The target is the intermembrane transport lipoprotein PqiC: MKKWLVTIAALWLAGCSSGEINKNYYQLPVVQSGTQSTASQGNRLLWVEQVAVPDYLAGNGVVYQTSDVKYVIANNNLWASPLDQQLRNTLVANLSTQLPGWVVASQPLGSAQDTLNVTVTEFNGRYDGKVIVSGEWLLNHQGQLIKRPFRLEGVQTQDGYDEMVKVLAGVWSQEAASIAQEIKRLP

The starting design is a 64-residue minibinder: DEDDFLSADGEESKKKIDKYLDKKFPKKSPAKRTARMLAEDKNYNIPKKELEKLVKYYKEKEKQ

Predicted structure:
Amino acid sequence: MKKWLVTIAALWLAGCSSGEINKNYYQLPVVQSGTQSTASQGNRLLWVEQVAVPDYLAGNGVVYQTSDVKYVIANNNLWASPLDQQLRNTLVANLSTQLPGWVVASQPLGSAQDTLNVTVTEFNGRYDGKVIVSGEWLLNHQGQLIKRPFRLEGVQTQDGYDEMVKVLAGVWSQEAASIAQEIKRLP
Amino acid sequence: DEDDFLSADGEESKKKIDKYLDKKFPKKSPAKRTARMLAEDKNYNIPKKELEKLVKYYKEKEKQ
């Protein structure tokens, strides 16, 4: 009689039923990068229209790269709201502090506005101890199109998904500062 | 033996796994962090054999 096979099968089923009793939810913090006023004022208008993410970043799980081509989408460490919305909201906040004399918003501002669209391609931790933030942005400045790629790295020095999220937010803030510098150079 | 790291107390499982990882990776390293983060996402509910496979894999990656 194969009673030990039934016992093994029961252990497999019981193992599947008890896996998710503790979940963590993360929001990207807004990383301040200057002493500029938080109030947006001025005649120059910037609409951050979209921050797009690829499908593997569009789910709820925080993404970690475990090898050159393999990724794990976390089961118990989740974004508290969609990542694309968090990236747009934190980008608007960071650009508002970096662009005095501009009104930066996530809604349309009027016909005289500039528009910014960002496509993120990487936003994850890596098994080599780094985080990666990469993509490209497209600015429509008074009819002139300006397109820039970015690929930024940060170093994760402490363990944990909460530390990884903090480092990612810092690197995202560095990209926001880079975009702001490019915008400041516009005529 | 097979489930030495698992316990009803998740804090106890974490302590056993941390002790094992500290033994296998005596210095801070990206490999140690990765193994700990993967165990963390499982709420430290990971069979000993699975953790041993992760450790073996990332020790090999350290050599590269």

The site on PqiC combines strand residues Y64, V72, N77 and G129, helical residues Y161 and M164, and loops that include T66, A74 to N76, Y127, D128 and Q156 to G160. The binder lays helix 2 across this surface, with helix 3 alongside. Every structure and outcome here comes from a prediction model, with nothing measured in an assay.

Step 1 makes E40Y in helix 2, and predicted affinity is essentially unchanged. The glutamate only grazes target N77, G160 and Y161. The tyrosine rests against target D159 and G160, and the binder repositions without a net gain, so E40 stays.

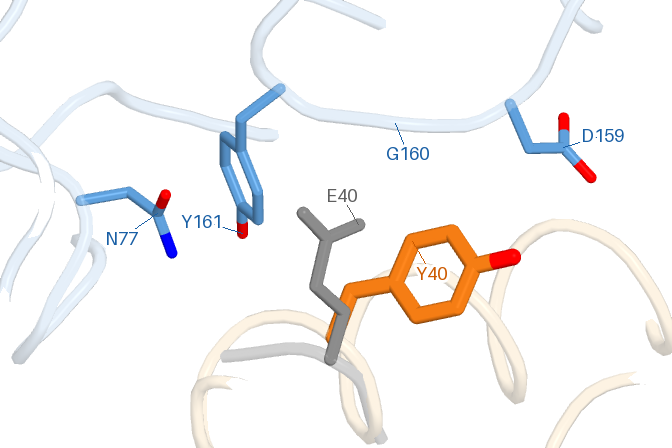
E40Y near target N77, D159, G160 and Y161, with the old side chain gray, the new one orange and target residues blue. In every panel, a dashed line is a polar contact in that particular model; the text goes by what most predictions agree on, which may be fewer bonds.

Step 2, Y58I in helix 3, makes the modelled interaction weaker. The tyrosine hydrogen-bonds to the backbone of target T66 and leans on target Y127, while isoleucine keeps no lasting contact. It probably lacks both the reach and the hydroxyl needed here.

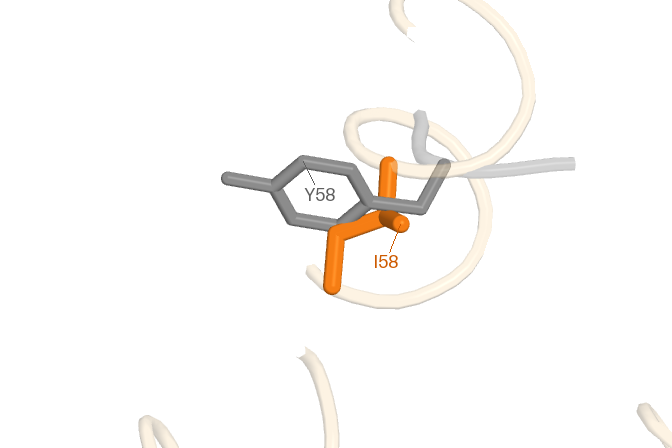
Y58I, with the old binder overlaid on the new pose and no target residue near enough to draw.

Step 3 tries L38S in helix 2, and computed binding goes down sharply. Leucine covers target T66 and V72, and with serine the model cannot place the binder reliably. A small polar side chain likely leaves this hydrophobic patch unfilled.

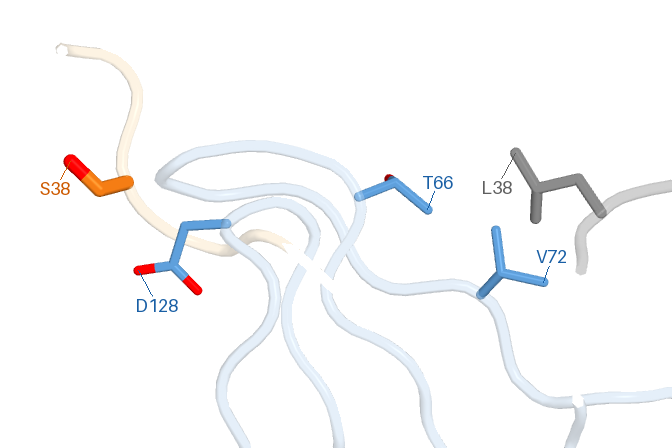
L38S overlaid on the earlier pose, beside target T66, V72 and D128.

Step 4 pairs R36Y in helix 2 with Y57F in helix 3, and predicted affinity is lower. Y36 still touches target D159 but cannot form the arginine's salt bridge. F57 loses the tyrosine's faint contact with target T66 and S67, and the binder moves. The lost charge pair is a plausible cause, though the substitutions are not tested separately.

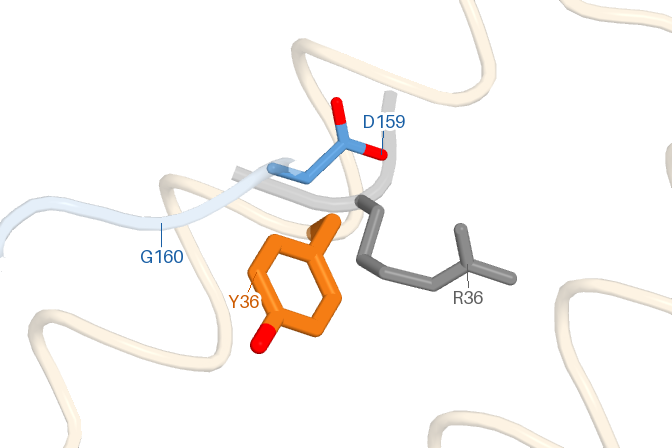
R36Y beside target D159 and G160.

Step 5 combines E40I and D41A in helix 2, and the predicted effect is strongly negative. No trustworthy pose emerges. D41 normally sits against target A74 and Y161 and hydrogen-bonds along target N75 to N77. Alanine cannot supply those side-chain bonds, but the isoleucine may also contribute.

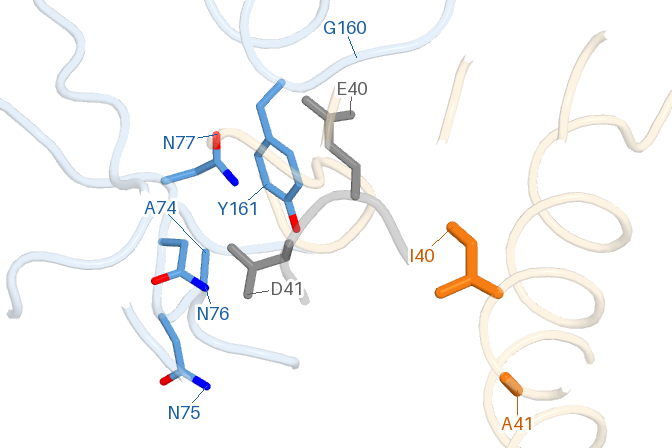
D41A and E40I overlaid on the earlier pose, near target A74 to N77, G160 and Y161.

Step 6, T34F in helix 2, is expected to reduce affinity. Threonine nestles between target Y64 and Y127, hydrogen-bonding to Y64 and to the Y127 backbone. Phenylalanine touches target Y64 and T66 without either bond, and binder L38 and Y58 lose contacts with that same T66. The ring appears to crowd its neighbours.

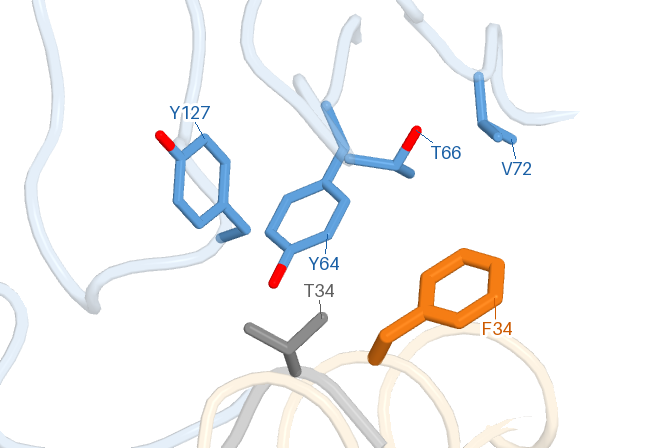
T34F among target Y64, T66, V72 and Y127.

Step 7 brings P30M and R33T into helix 2, and the modelled interaction gets much weaker, leaving the pose uncertain. P30 normally lies against target D128 and G129, while R33 follows the target's Q156 to D159 loop, bonding to its backbone and pairing with D159. Threonine is too short and uncharged to do the same, though either substitution could be responsible.

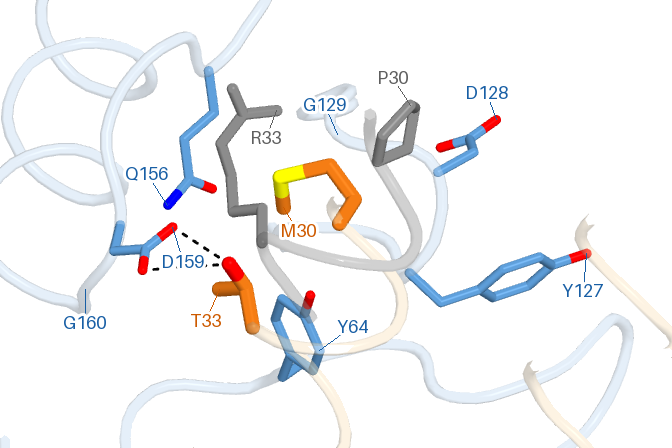
R33T and P30M near target Y64, Y127 to G129, Q156, D159 and G160.

With E40T in step 8, computed binding goes down. Like the glutamate, threonine only brushes target N77 and Y161, but binder R33 now loses contact with target T157 and its packing against Q156. The local contacts do little to explain this. None of the substitutions so far is kept.

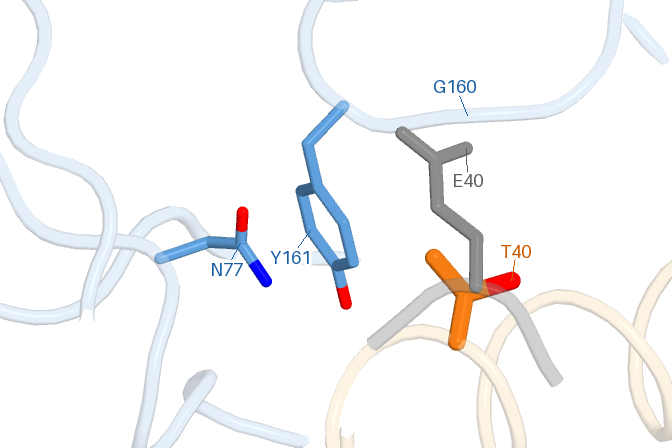
E40T beside target N77, G160 and Y161.

Step 9 makes K61L in helix 3, and predicted affinity is higher. Both side chains lie against target Y127, but leucine offers a compact, uncharged surface that probably suits the aromatic ring better. Binder E40 also settles against target Y161. K61L enters the working design.

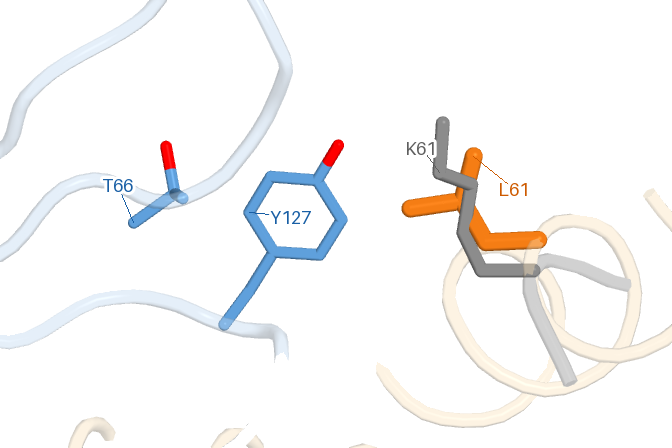
K61L beside target T66 and Y127.

Step 10 joins P30M in helix 2 to Y57N in helix 3, and the predicted effect is negative. Methionine touches target Y127 and D128 where proline met D128 and G129, and N57 stays clear of the target. The binder shifts, and its R33 trades backbone bonds at target Q156 and T157 for one at Y127. That rearrangement may be the cost, but it cannot be assigned to either substitution.

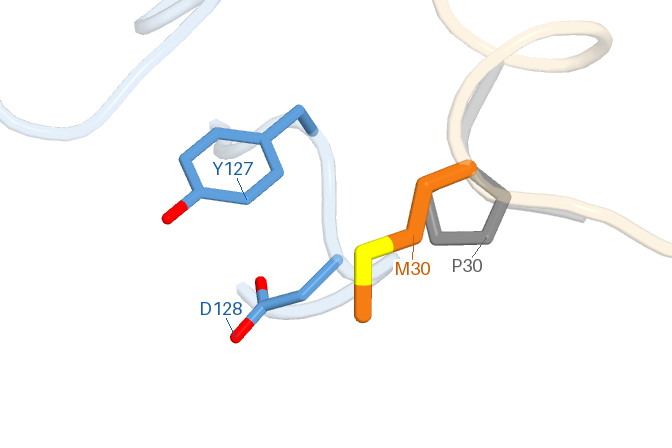
P30M near target Y127 and D128, with the old binder overlaid on the new pose.

Step 11, K24E in helix 1, leaves computed binding about level. Neither residue makes a persistent contact with PqiC, which probably explains why reversing the charge matters so little. The working design retains K24.

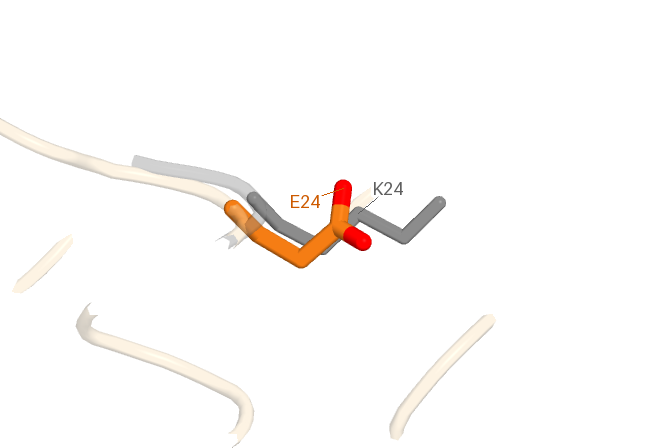
K24E, with no target residue near enough to draw.

Step 12 introduces S13P in helix 1 and K32R in helix 2, and together they are expected to enhance affinity. Position 13 is away from the target before and after. R32 forms a salt bridge with target D159 that lysine did not, perhaps thanks to its longer reach and broad guanidinium group. As the binder resettles, its R36 gives up the bridge to D159 and its D18 comes near that like charge. The arginine is the more obvious explanation, but an indirect effect of proline is possible. Both join the working design.

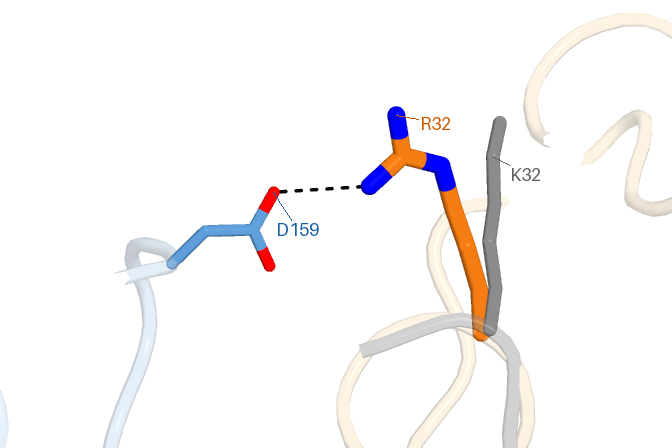
K32R beside target D159.

Step 13 tests R33L with D41H in helix 2, and the modelled interaction is about as strong as before. L33 touches target G129 and Q156 without the arginine's hydrogen bonds or salt bridge. H41 meets target V72 and abandons the aspartate's polar network. Binder E40 gains a backbone bond to target N76 and binder Y58 touches target Y127, but the contacts do not really explain why so much loss is tolerated. The pair is not adopted.

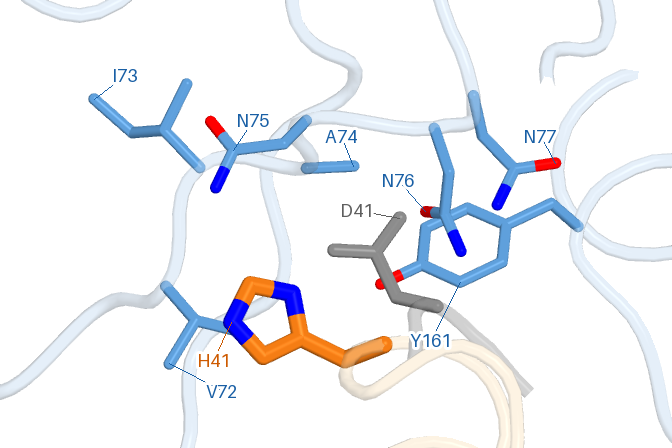
D41H near target V72 to N77 and Y161.

In step 14, P30A in helix 2 accompanies N43Q in the following loop, and predicted affinity is much lower. Glutamine preserves the asparagine's contacts with target N22 and also reaches target N76. Alanine leaves target D128 and G129 for Y127, while binder R33 loses its bond to target T157. This points toward the loss of proline, without isolating it.

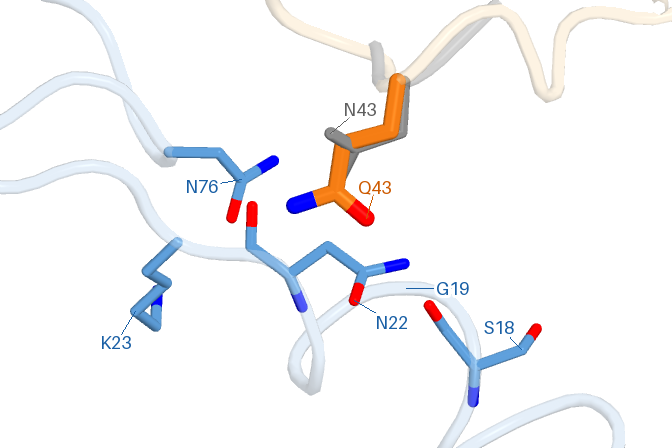
N43Q near target S18, G19, N22, K23 and N76.

Step 15 makes R33K and D41T in helix 2, and computed binding drops steeply. Lysine keeps a backbone bond to target Q156 but loses target T157 to D159 despite its positive charge. Threonine hydrogen-bonds to target Y161 instead of N75 to N77. Since step 13 sheds similar bonds with little effect, their loss alone is an incomplete explanation.

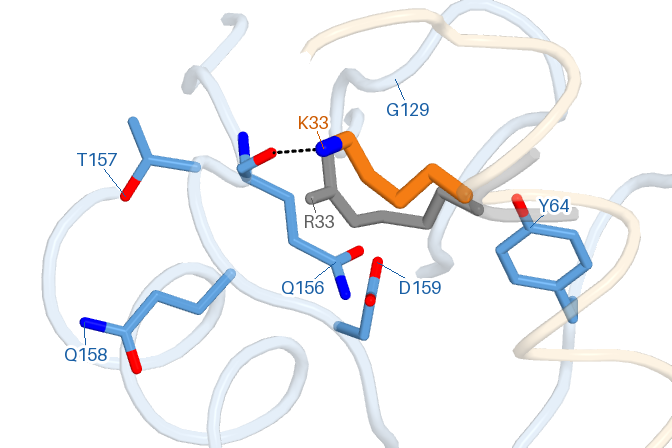
R33K near target Y64, G129 and Q156 to D159.

Step 16, E40A in helix 2, has a large negative predicted effect. In the working design, E40 now rests on target G160 and Y161 and hydrogen-bonds to the Y161 backbone. Alanine keeps only the packing against Y161, and the binder slips, taking its P30 off target D128 and G129. Alongside the tyrosine and threonine results, this suggests that a long side chain helps seat the helix.

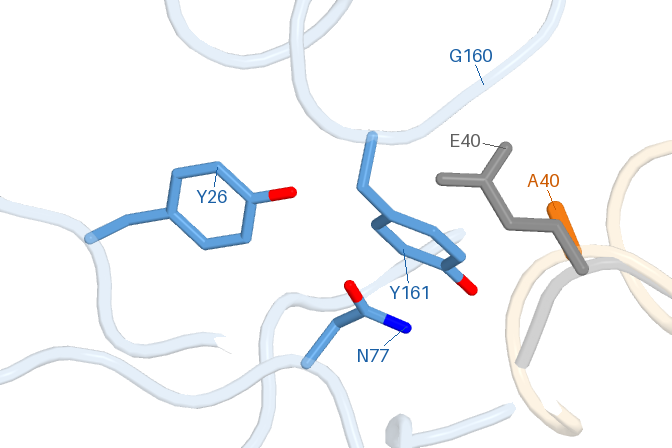
E40A near target Y26, N77, G160 and Y161.

Step 17 combines R32K in helix 2 with L61F in helix 3, and the modelled interaction gets far weaker. Lysine loses the salt bridge to target D159, and phenylalanine lies against target S67 instead of Y127 as the binder changes position. Either loss could matter, and the working design keeps R32 and L61.

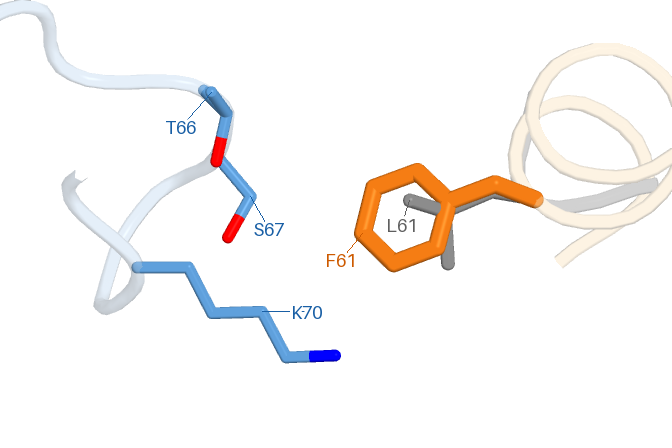
L61F near target T66, S67 and K70, with the old binder overlaid on the new pose.

The best design overall is the one from step 12, carrying S13P, K32R and K61L. Its interface is confidently modelled, and its predicted affinity is far higher than at the start: DEDDFLSADGEEPKKKIDKYLDKKFPKKSPARRTARMLAEDKNYNIPKKELEKLVKYYKELEKQ

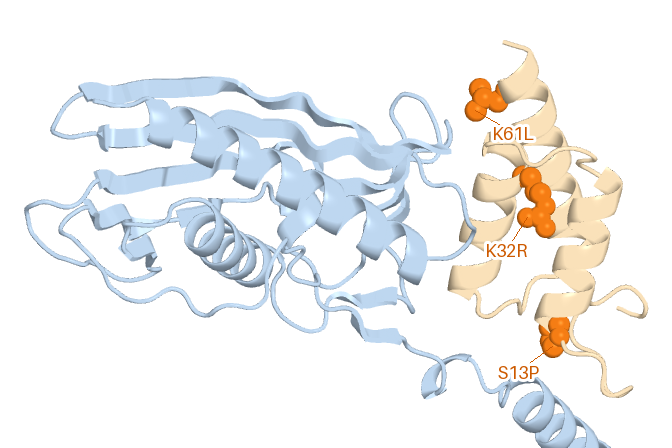
The final complex, with the target pale blue, the binder pale orange and side chains that differ from the start as orange spheres.

Against PqiC, the predictions favor a hydrophobic centre on helix 2, with binder L38 over target T66 and V72 and a small polar T34 between target Y64 and Y127. Binder M37, spanning target Y64, G160, Y161 and M164, is also central but untested. Binder E40 appears to need length to reach target G160 and Y161. On helix 3, the model prefers Y58 bonding to the target T66 backbone and L61 against target Y127.

Evidence from paired substitutions, which is less certain, favors binder arginines at 32, 33 and 36 near target D159, P30 against target D128 and G129, and D41 along target N75 to N77, although L33 with H41 is tolerated. The predictions argue against a small polar residue at binder position 38, a bulky ring at 34, short side chains at 40 and isoleucine at 58, and they warn against assuming that lysine can stand in for arginine.